Interviewer: The target is a DNAase from Photobacterium: MSEITFHVVRAGTPDIHSHLSRLAEAFVSVHDGDADYSDMLDGIHSGEVSVYHLTGDGVDLTLAGEIVDDAYFIWAVCGRGLRPAIAELSRRVSELGLSALTCGTGKPSAARLYRQALGAVTTHTDEHTNGQQTTWHRLEVVHG

The starting minibinder is: SRVRRRIYNLASRLIALAREKGQKLDRFRIVSGGGRIRFEVSYSEELDEEIRELIRRIEELARQ

Backbone model:
């Protein structure tokens, strides 16, 4: 039996600090990274952003996400085993009746990974006033 | 902010739907910075109603 377990990482417990430090890497050297990290923390404390530690089946990954309209928006993800983790997340998101996973990245290598390994579509690119760019990605989830 | 994330997710849905229906936008651009978002869109063909509704929703959110 090989399954990925979603461990809820609760605000106010000591173990959340290590997970937040892990996720902070996603915000280093990106447009408005400090402000975005702070917004994520606010969402975690309000309960709108969930933090999961995914383990099992070669996966050890921290993920922070939020339901936004019809999609599950991934704020940040760090660790290993992204491909099987996203497959399992997609199943769970589909079971909730949501249409897609979405995310943004400022790194071309991550964008290529999302397109090539996960089958996500690059939908658009934001230009930022500091000269950086963020590519946005959408992975439709299957409903039966 | 949550408004920004809603705009990005609606934009992704808009682009995916346009691709599915074989319709094209002549211009589609989101520029962000300093807590502001500018949404620029133009098209020459008559768009599907659902696509037009998504554009209206994004424009409304961007005016905030």
């Amino acid at each position: 039996m090989s399954e990925i377990t979603f461990h809820v990482v609760r605000a106010g417990t000591p173990d959340i600090h290590s997970h937040l430090s892990r996720l902070a890497e996603a915000f280093v050297s990106v447009h408005d990274g400090d402000a975005d990290y702070s917004d994520m923390l606010d969402g975690i404390h309000s309960g709108e952003v969930s933090v999961y530690h995914l383990t099992g089946d070669g996966v050890d990954l921290t993920l922070a996400g939020e339901i936004v309209d019809d999609a599950y928006f991934i704020w940040a993800v760090c660790g290993r085993g992204l491909r099987p983790a996203i497959a399992e997340l997609s199943r769970r998101v589909s079971e909730l009746g949501l249409s897609a996973l979405t995310c943004g990245t400022g790194k071309p290598s991550a964008a290529r990974l999302y397109r090539q390994a996960l089958g996500a579509v690059t939908t658009h690119t934001d230009e930022h006033t500091n000269g950086q760019q963020t590519t946005w990605h959408r992975l439709e989830v299957v409903h039966g | 902010s949550r408004v920004r994330r809603r705009i990005y997710n609606l934009a992704s849905r808009l682009i995916a739907l346009a691709r599915e229906k074989g319709q094209k936008l002549d211009r589609f651009r989101i520029v962000s910075g300093g807590g502001r978002i500018r949404f620029e869109v133009s098209y020459s063909e008559e768009l599907d109603e659902e696509i037009r509704e998504l554009i209206r929703r994004i424009e409304e959110l961007a005016r905030q």

All structures and changes in binding here are predictions, not measurements.

What does the binder change Asn9→Val do?

Designer: It scores above the start and becomes the template. On the binder's first helix, Asn9 touches target Val68 and hydrogen-bonds to Thr102. Valine trades that bond for contact with target Phe73, suggesting that this patch prefers a nonpolar side chain.

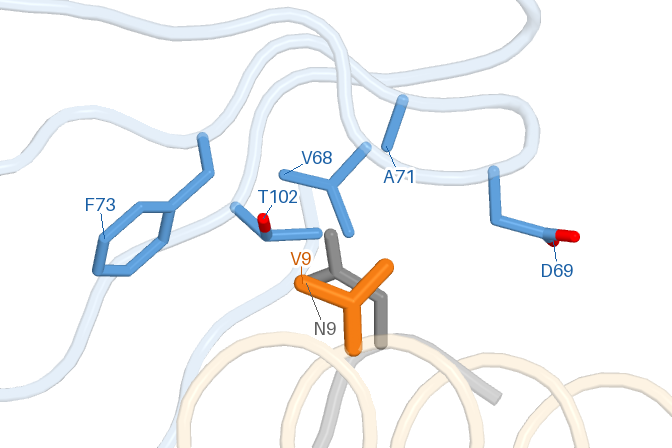
Asn9→Val, with the old side chain gray, the new one orange, and target residues including Val68, Phe73 and Thr102 blue. The close-ups each come from a single predicted structure, whose polar contacts are dashed; some don't hold up in repeat predictions, and the text doesn't count them.

Interviewer: And Val9→Met/Ala11→Ser/Arg13→Lys?

Designer: That underperforms in silico, so the template stays. No reliable placement emerges for the binder, and the three helix changes cannot be judged separately.

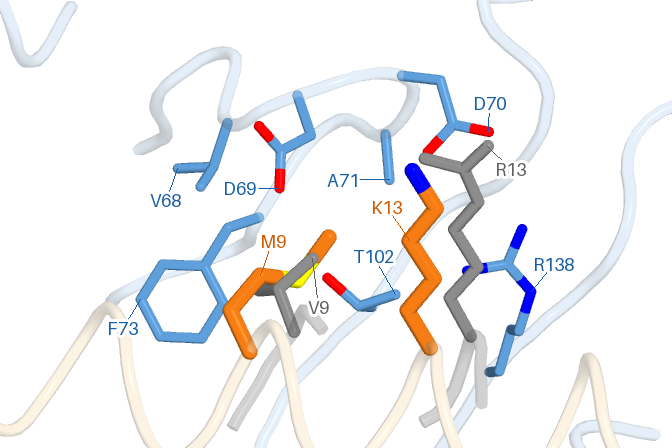
Val9→Met and Arg13→Lys near target Val68, Asp69, Asp70 and Phe73.

Interviewer: What about Phe28→His, on the first strand?

Designer: Predicted affinity is far higher, and this becomes the template. Both rings lie against target His124, but histidine also hydrogen-bonds to it, which may explain the gain. Binder Tyr8 also reaches that histidine, and binder Ser12 bonds to target Arg138.

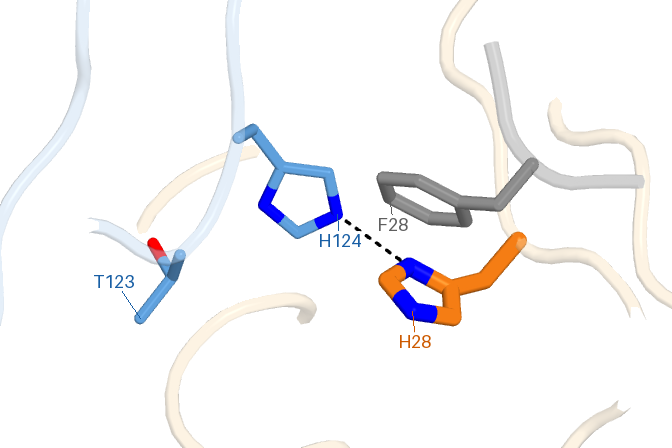
Phe28→His beside target Thr123 and His124.

Interviewer: How does Arg5→Ala/Tyr8→Phe/Arg13→Lys fare?

Designer: It scores far below the template. Ala5 loses the salt bridge to target Asp36, and Phe8 lacks the hydroxyl that bonds to target Asp126. Lys13 keeps arginine's salt bridges, so the other changes are likelier culprits.

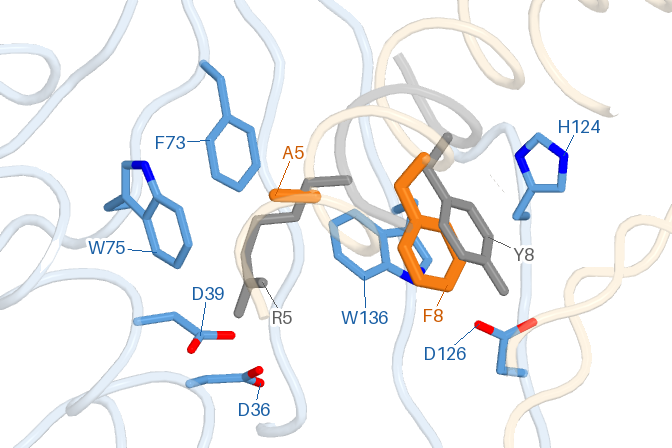
Arg5→Ala and Tyr8→Phe with target Asp36, Trp75 and Asp126.

Interviewer: And Arg5→Asn/Leu10→Arg/Ser12→Leu?

Designer: Computed binding goes down sharply. The original residues all meet the target, at Asp36, Asp69 and Arg138 respectively, among other places. The variant's structure is too uncertain to show which replacement hurts.

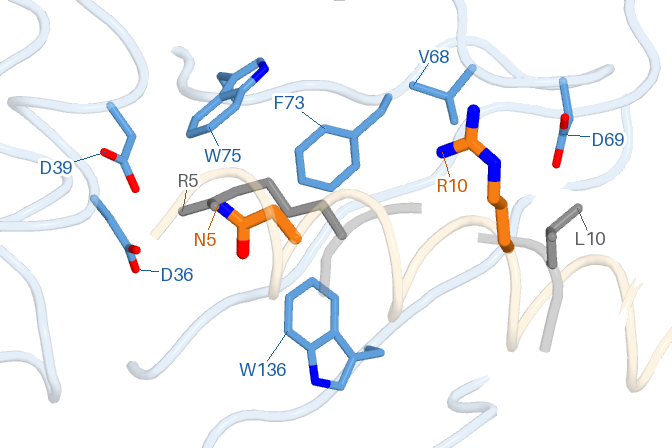
Arg5→Asn and Leu10→Arg near target Asp36, Asp69 and Trp75.

Interviewer: What comes of Arg5→Ile/Tyr8→His/Gly34→Glu?

Designer: It outperforms the template in silico, and all three carry forward. Ile5 gives up the salt bridge but still rests on target Phe73 and Trp75, natural partners for a hydrophobic side chain. His8 keeps the hydrogen bond to target Asp126 and adds bonds to His124 and Trp136, although binder His28 loses its own. Glu34 only grazes target Thr129. The helix changes plausibly matter most, but neither is isolated.

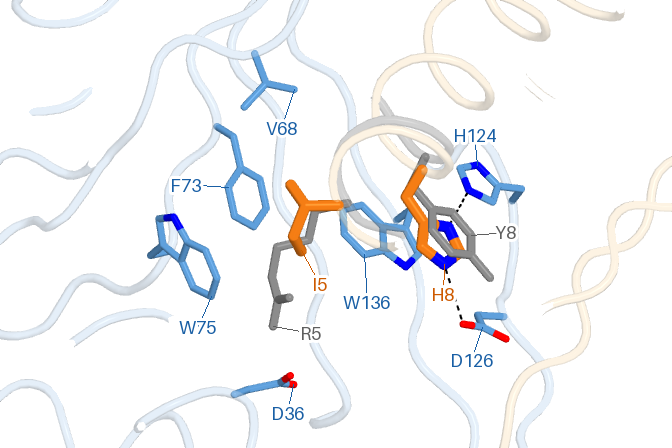
Tyr8→His and Arg5→Ile with target Phe73, Trp75, His124, Asp126 and Trp136.

Interviewer: What about Arg4→His/Arg29→Phe/Val31→Ser?

Designer: The predicted effect is negative. His4 turns the salt bridge with target Asp36 into a hydrogen bond, Phe29 loses the bridge to target Glu127, and position 31 stays marginal. Binder Ile30 also loses its backbone bond to that glutamate, so weaker strand pairing may contribute.

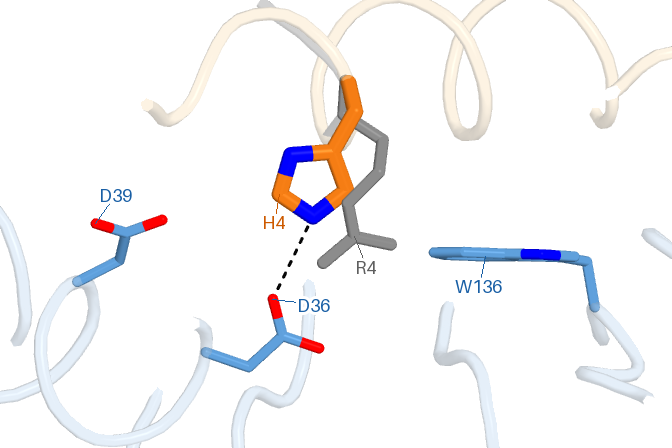
Arg4→His near target Asp36, Asp39 and Trp136.

Interviewer: And the loop change Glu45→Gly?

Designer: It scores below the template. Neither residue has a lasting contact with the target, so the contacts do not explain this.

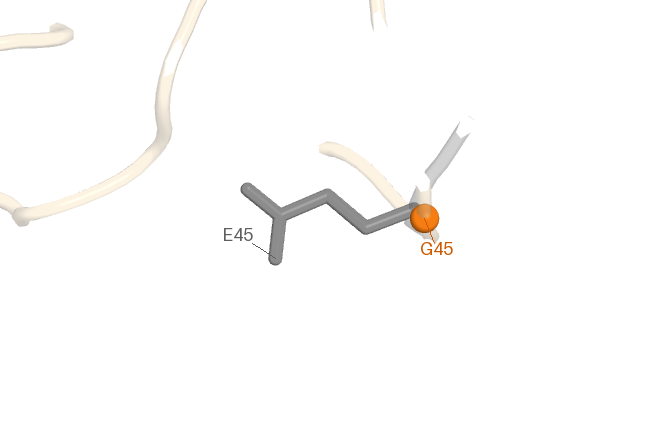
Glu45→Gly, with no target residue close enough to draw.

Interviewer: How does the round with His8→Arg/Arg13→Ala/Glu34→Arg go?

Designer: Predicted affinity is far lower. Arg8 forms a salt bridge with target Asp126 but drops the hydrogen bonds to His124 and Trp136. Ala13 forfeits the bridges to target Asp69 and Asp70, and Arg34 finds no stable partner. The lost polar contacts probably outweigh the new one.

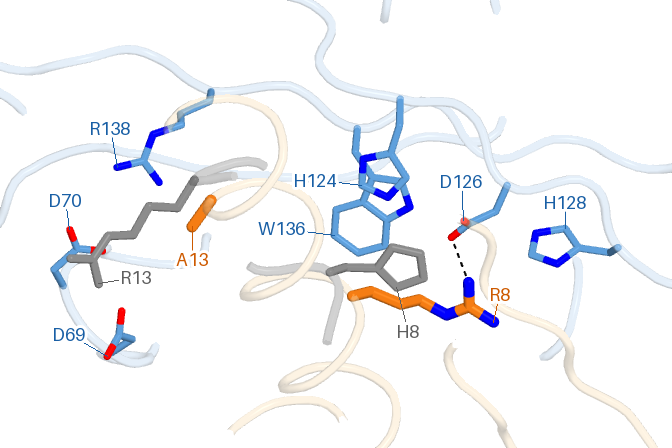
His8→Arg and Arg13→Ala with target Asp69, Asp70, Asp126 and Trp136.

Interviewer: And Ala11→Tyr/Lys21→Arg/Arg57→Lys?

Designer: Computed binding goes up, making this the template. Tyr11 touches target His124 as alanine does, perhaps over more surface. Position 21 stays off the interface, while Lys57, on the second helix, loses a salt bridge to target Asp69. The contacts give no clear reason for the gain.

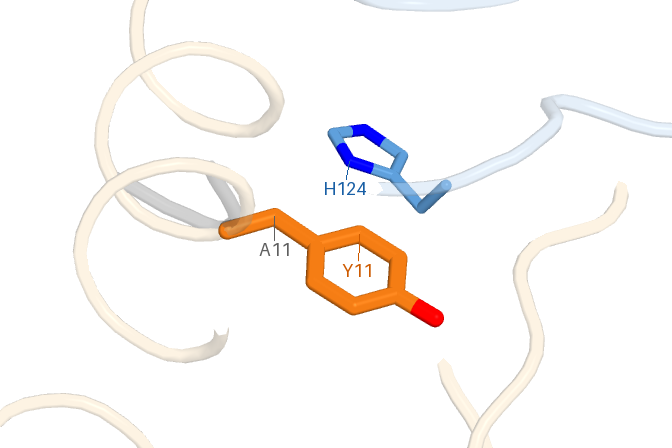
Ala11→Tyr beside target His124.

Interviewer: What does Arg4→Val do?

Designer: Predicted affinity is about level, and the template keeps arginine. The salt bridge to target Asp36 disappears, so it seems dispensable.

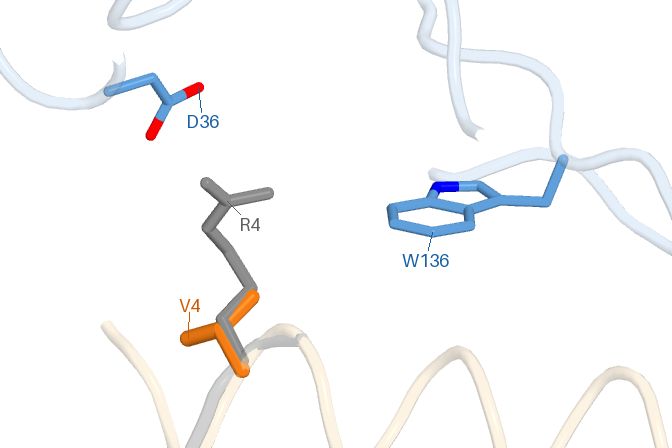
Arg4→Val near target Asp36 and Trp136.

Interviewer: And Arg19→Leu?

Designer: It underperforms in silico. Arg19 merely brushes target Val121, whereas Leu19 sits among target Tyr52, Tyr72, Leu89 and Val93, with the binder docked differently. An exposed hydrophobic residue may encourage a competing arrangement.

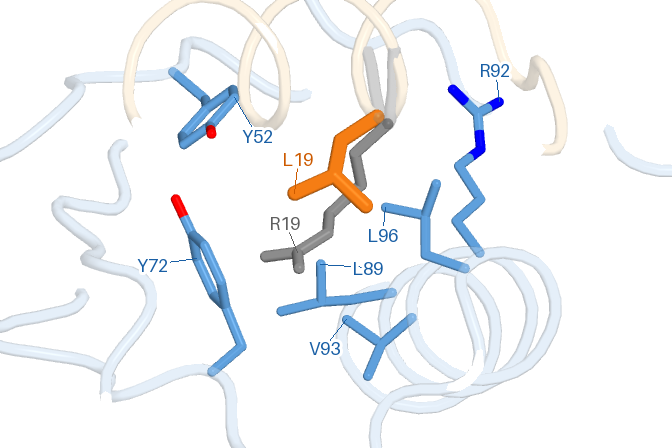
Arg19→Leu, with the old binder laid onto the new pose, near target Tyr52, Tyr72, Leu89 and Val93.

Interviewer: How about Ile15→Asn?

Designer: The predicted effect is negative. Both touch target Thr123, but a polar amide probably packs less well there. Binder His8 also loses its hydrogen bond to target Trp136.

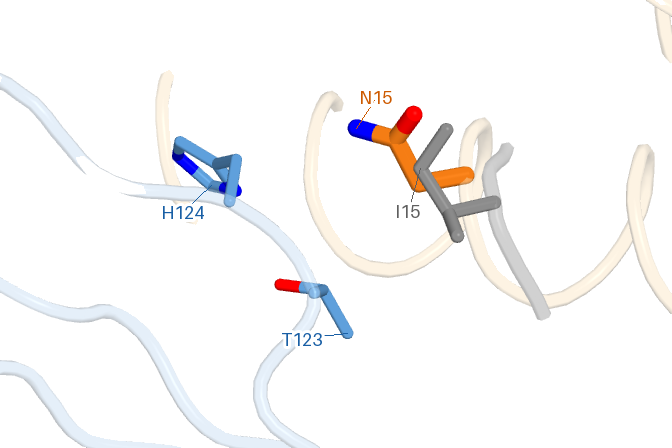
Ile15→Asn beside target Thr123 and His124.

Interviewer: What happens with Arg2→Leu/Tyr11→Leu/Glu34→Pro?

Designer: Computed binding goes down. Leu2 reaches target Asp39 and Trp75 but cannot keep the salt bridges to Glu48 and Glu66, a plausible cost. Leu11 still meets target His124. Pro34 holds no contact, and nearby binder Ser32 loses a backbone bond to target Glu127.

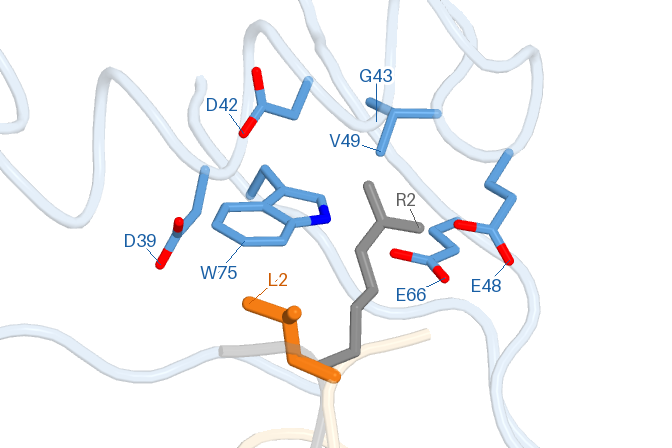
Arg2→Leu with target Asp39, Glu48, Glu66 and Trp75.

Interviewer: And Val9→Leu?

Designer: It scores far below the template. Leucine touches more of the target, adding Phe73 and Trp136 to Val68, yet binder Leu10 and Arg13 both lose hold of target Asp69. The extra bulk may shift the helix.

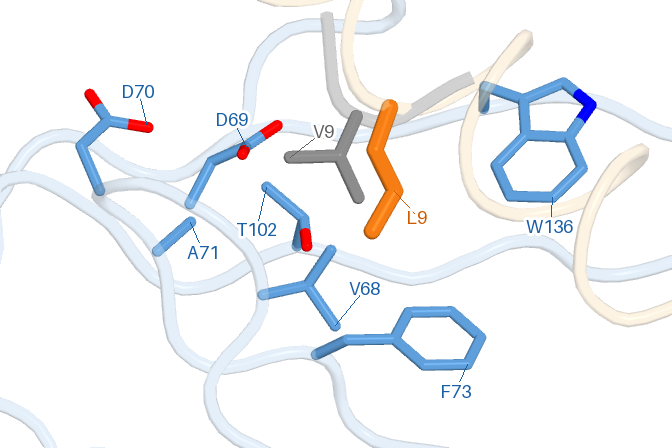
Val9→Leu among target Val68, Asp69, Phe73 and Trp136.

Interviewer: What about Tyr11→Thr?

Designer: Computed binding is essentially unchanged, and tyrosine stays. Threonine also rests against target His124, and binder Val9 regains target Phe73, so an aromatic ring appears unnecessary here.

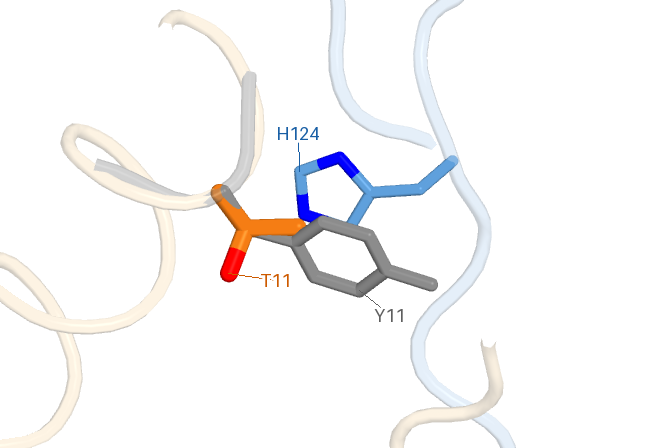
Tyr11→Thr beside target His124.

Interviewer: And Arg2→Leu/Tyr11→Asp/Ser12→Leu?

Designer: Predicted affinity is lower. Leu2 again lacks the glutamate salt bridges, and Asp11 hardly reaches target His124. Leu12 spreads beyond serine's partners, target Thr123 and Arg138, while binder Arg13 loses its bridge to target Asp70. Wider packing apparently fails to offset these losses.

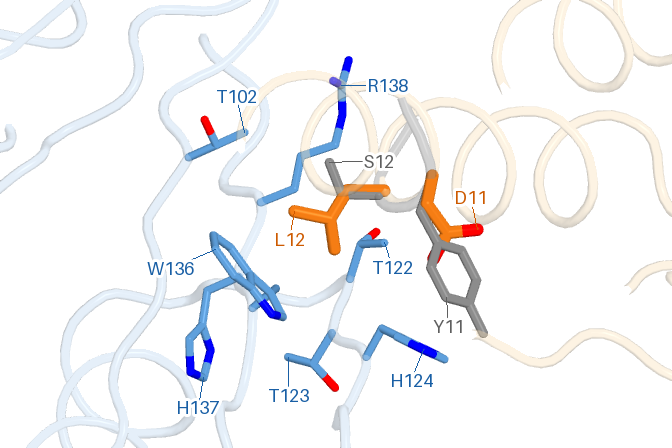
Ser12→Leu and Tyr11→Asp with target Thr123, His124, Trp136 and Arg138.

Interviewer: Which design comes out best overall?

Designer: The template carrying Arg5→Ile/Tyr8→His/Asn9→Val/Ala11→Tyr/Lys21→Arg/Phe28→His/Gly34→Glu/Arg57→Lys. It scores far above the start, with a confidently modelled interface.

Its sequence is: SRVRIRIHVLYSRLIALARERGQKLDRHRIVSGEGRIRFEVSYSEELDEEIRELIRKIEELARQ

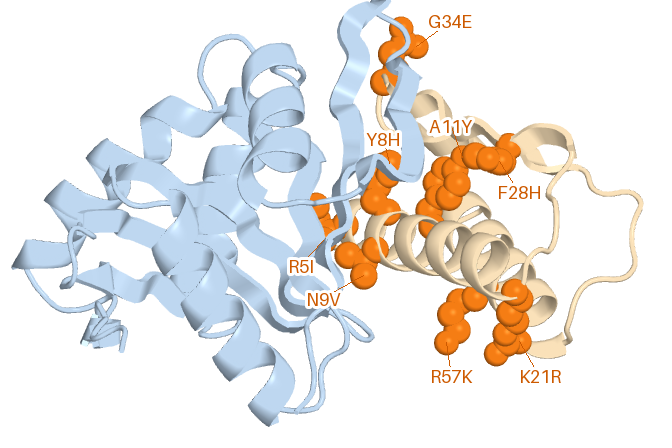
The final complex, with the target pale blue, the binder pale orange and side chains that differ from the start as orange spheres.

Interviewer: So what does this target want from a binder?

Designer: The predictions favor a helix with compact hydrophobic residues, Ile5 and Val9, over the target patch of Val68, Phe73 and Trp75, plus Ile15 against target Thr123. Binder His8 supplies hydrogen bonds to target His124, Asp126 and Trp136. Positive charges flank this center, with Arg2 facing target Glu48 and Glu66, and Arg13 facing target Asp69 and Asp70. The evidence for binder positions 2, 5, 8 and 13 comes only from combined changes.

On the binder's strand, they favor keeping Ile30 and Ser32 paired with the target backbone around Glu127. Histidine is preferred to phenylalanine at position 28, even though its hydrogen bond does not persist. Position 4 tolerates valine, and position 11 threonine.

They disfavor leucine at binder positions 9 and 19, asparagine at 15 and glycine at 45, along with added packing that comes at the expense of the flanking salt bridges.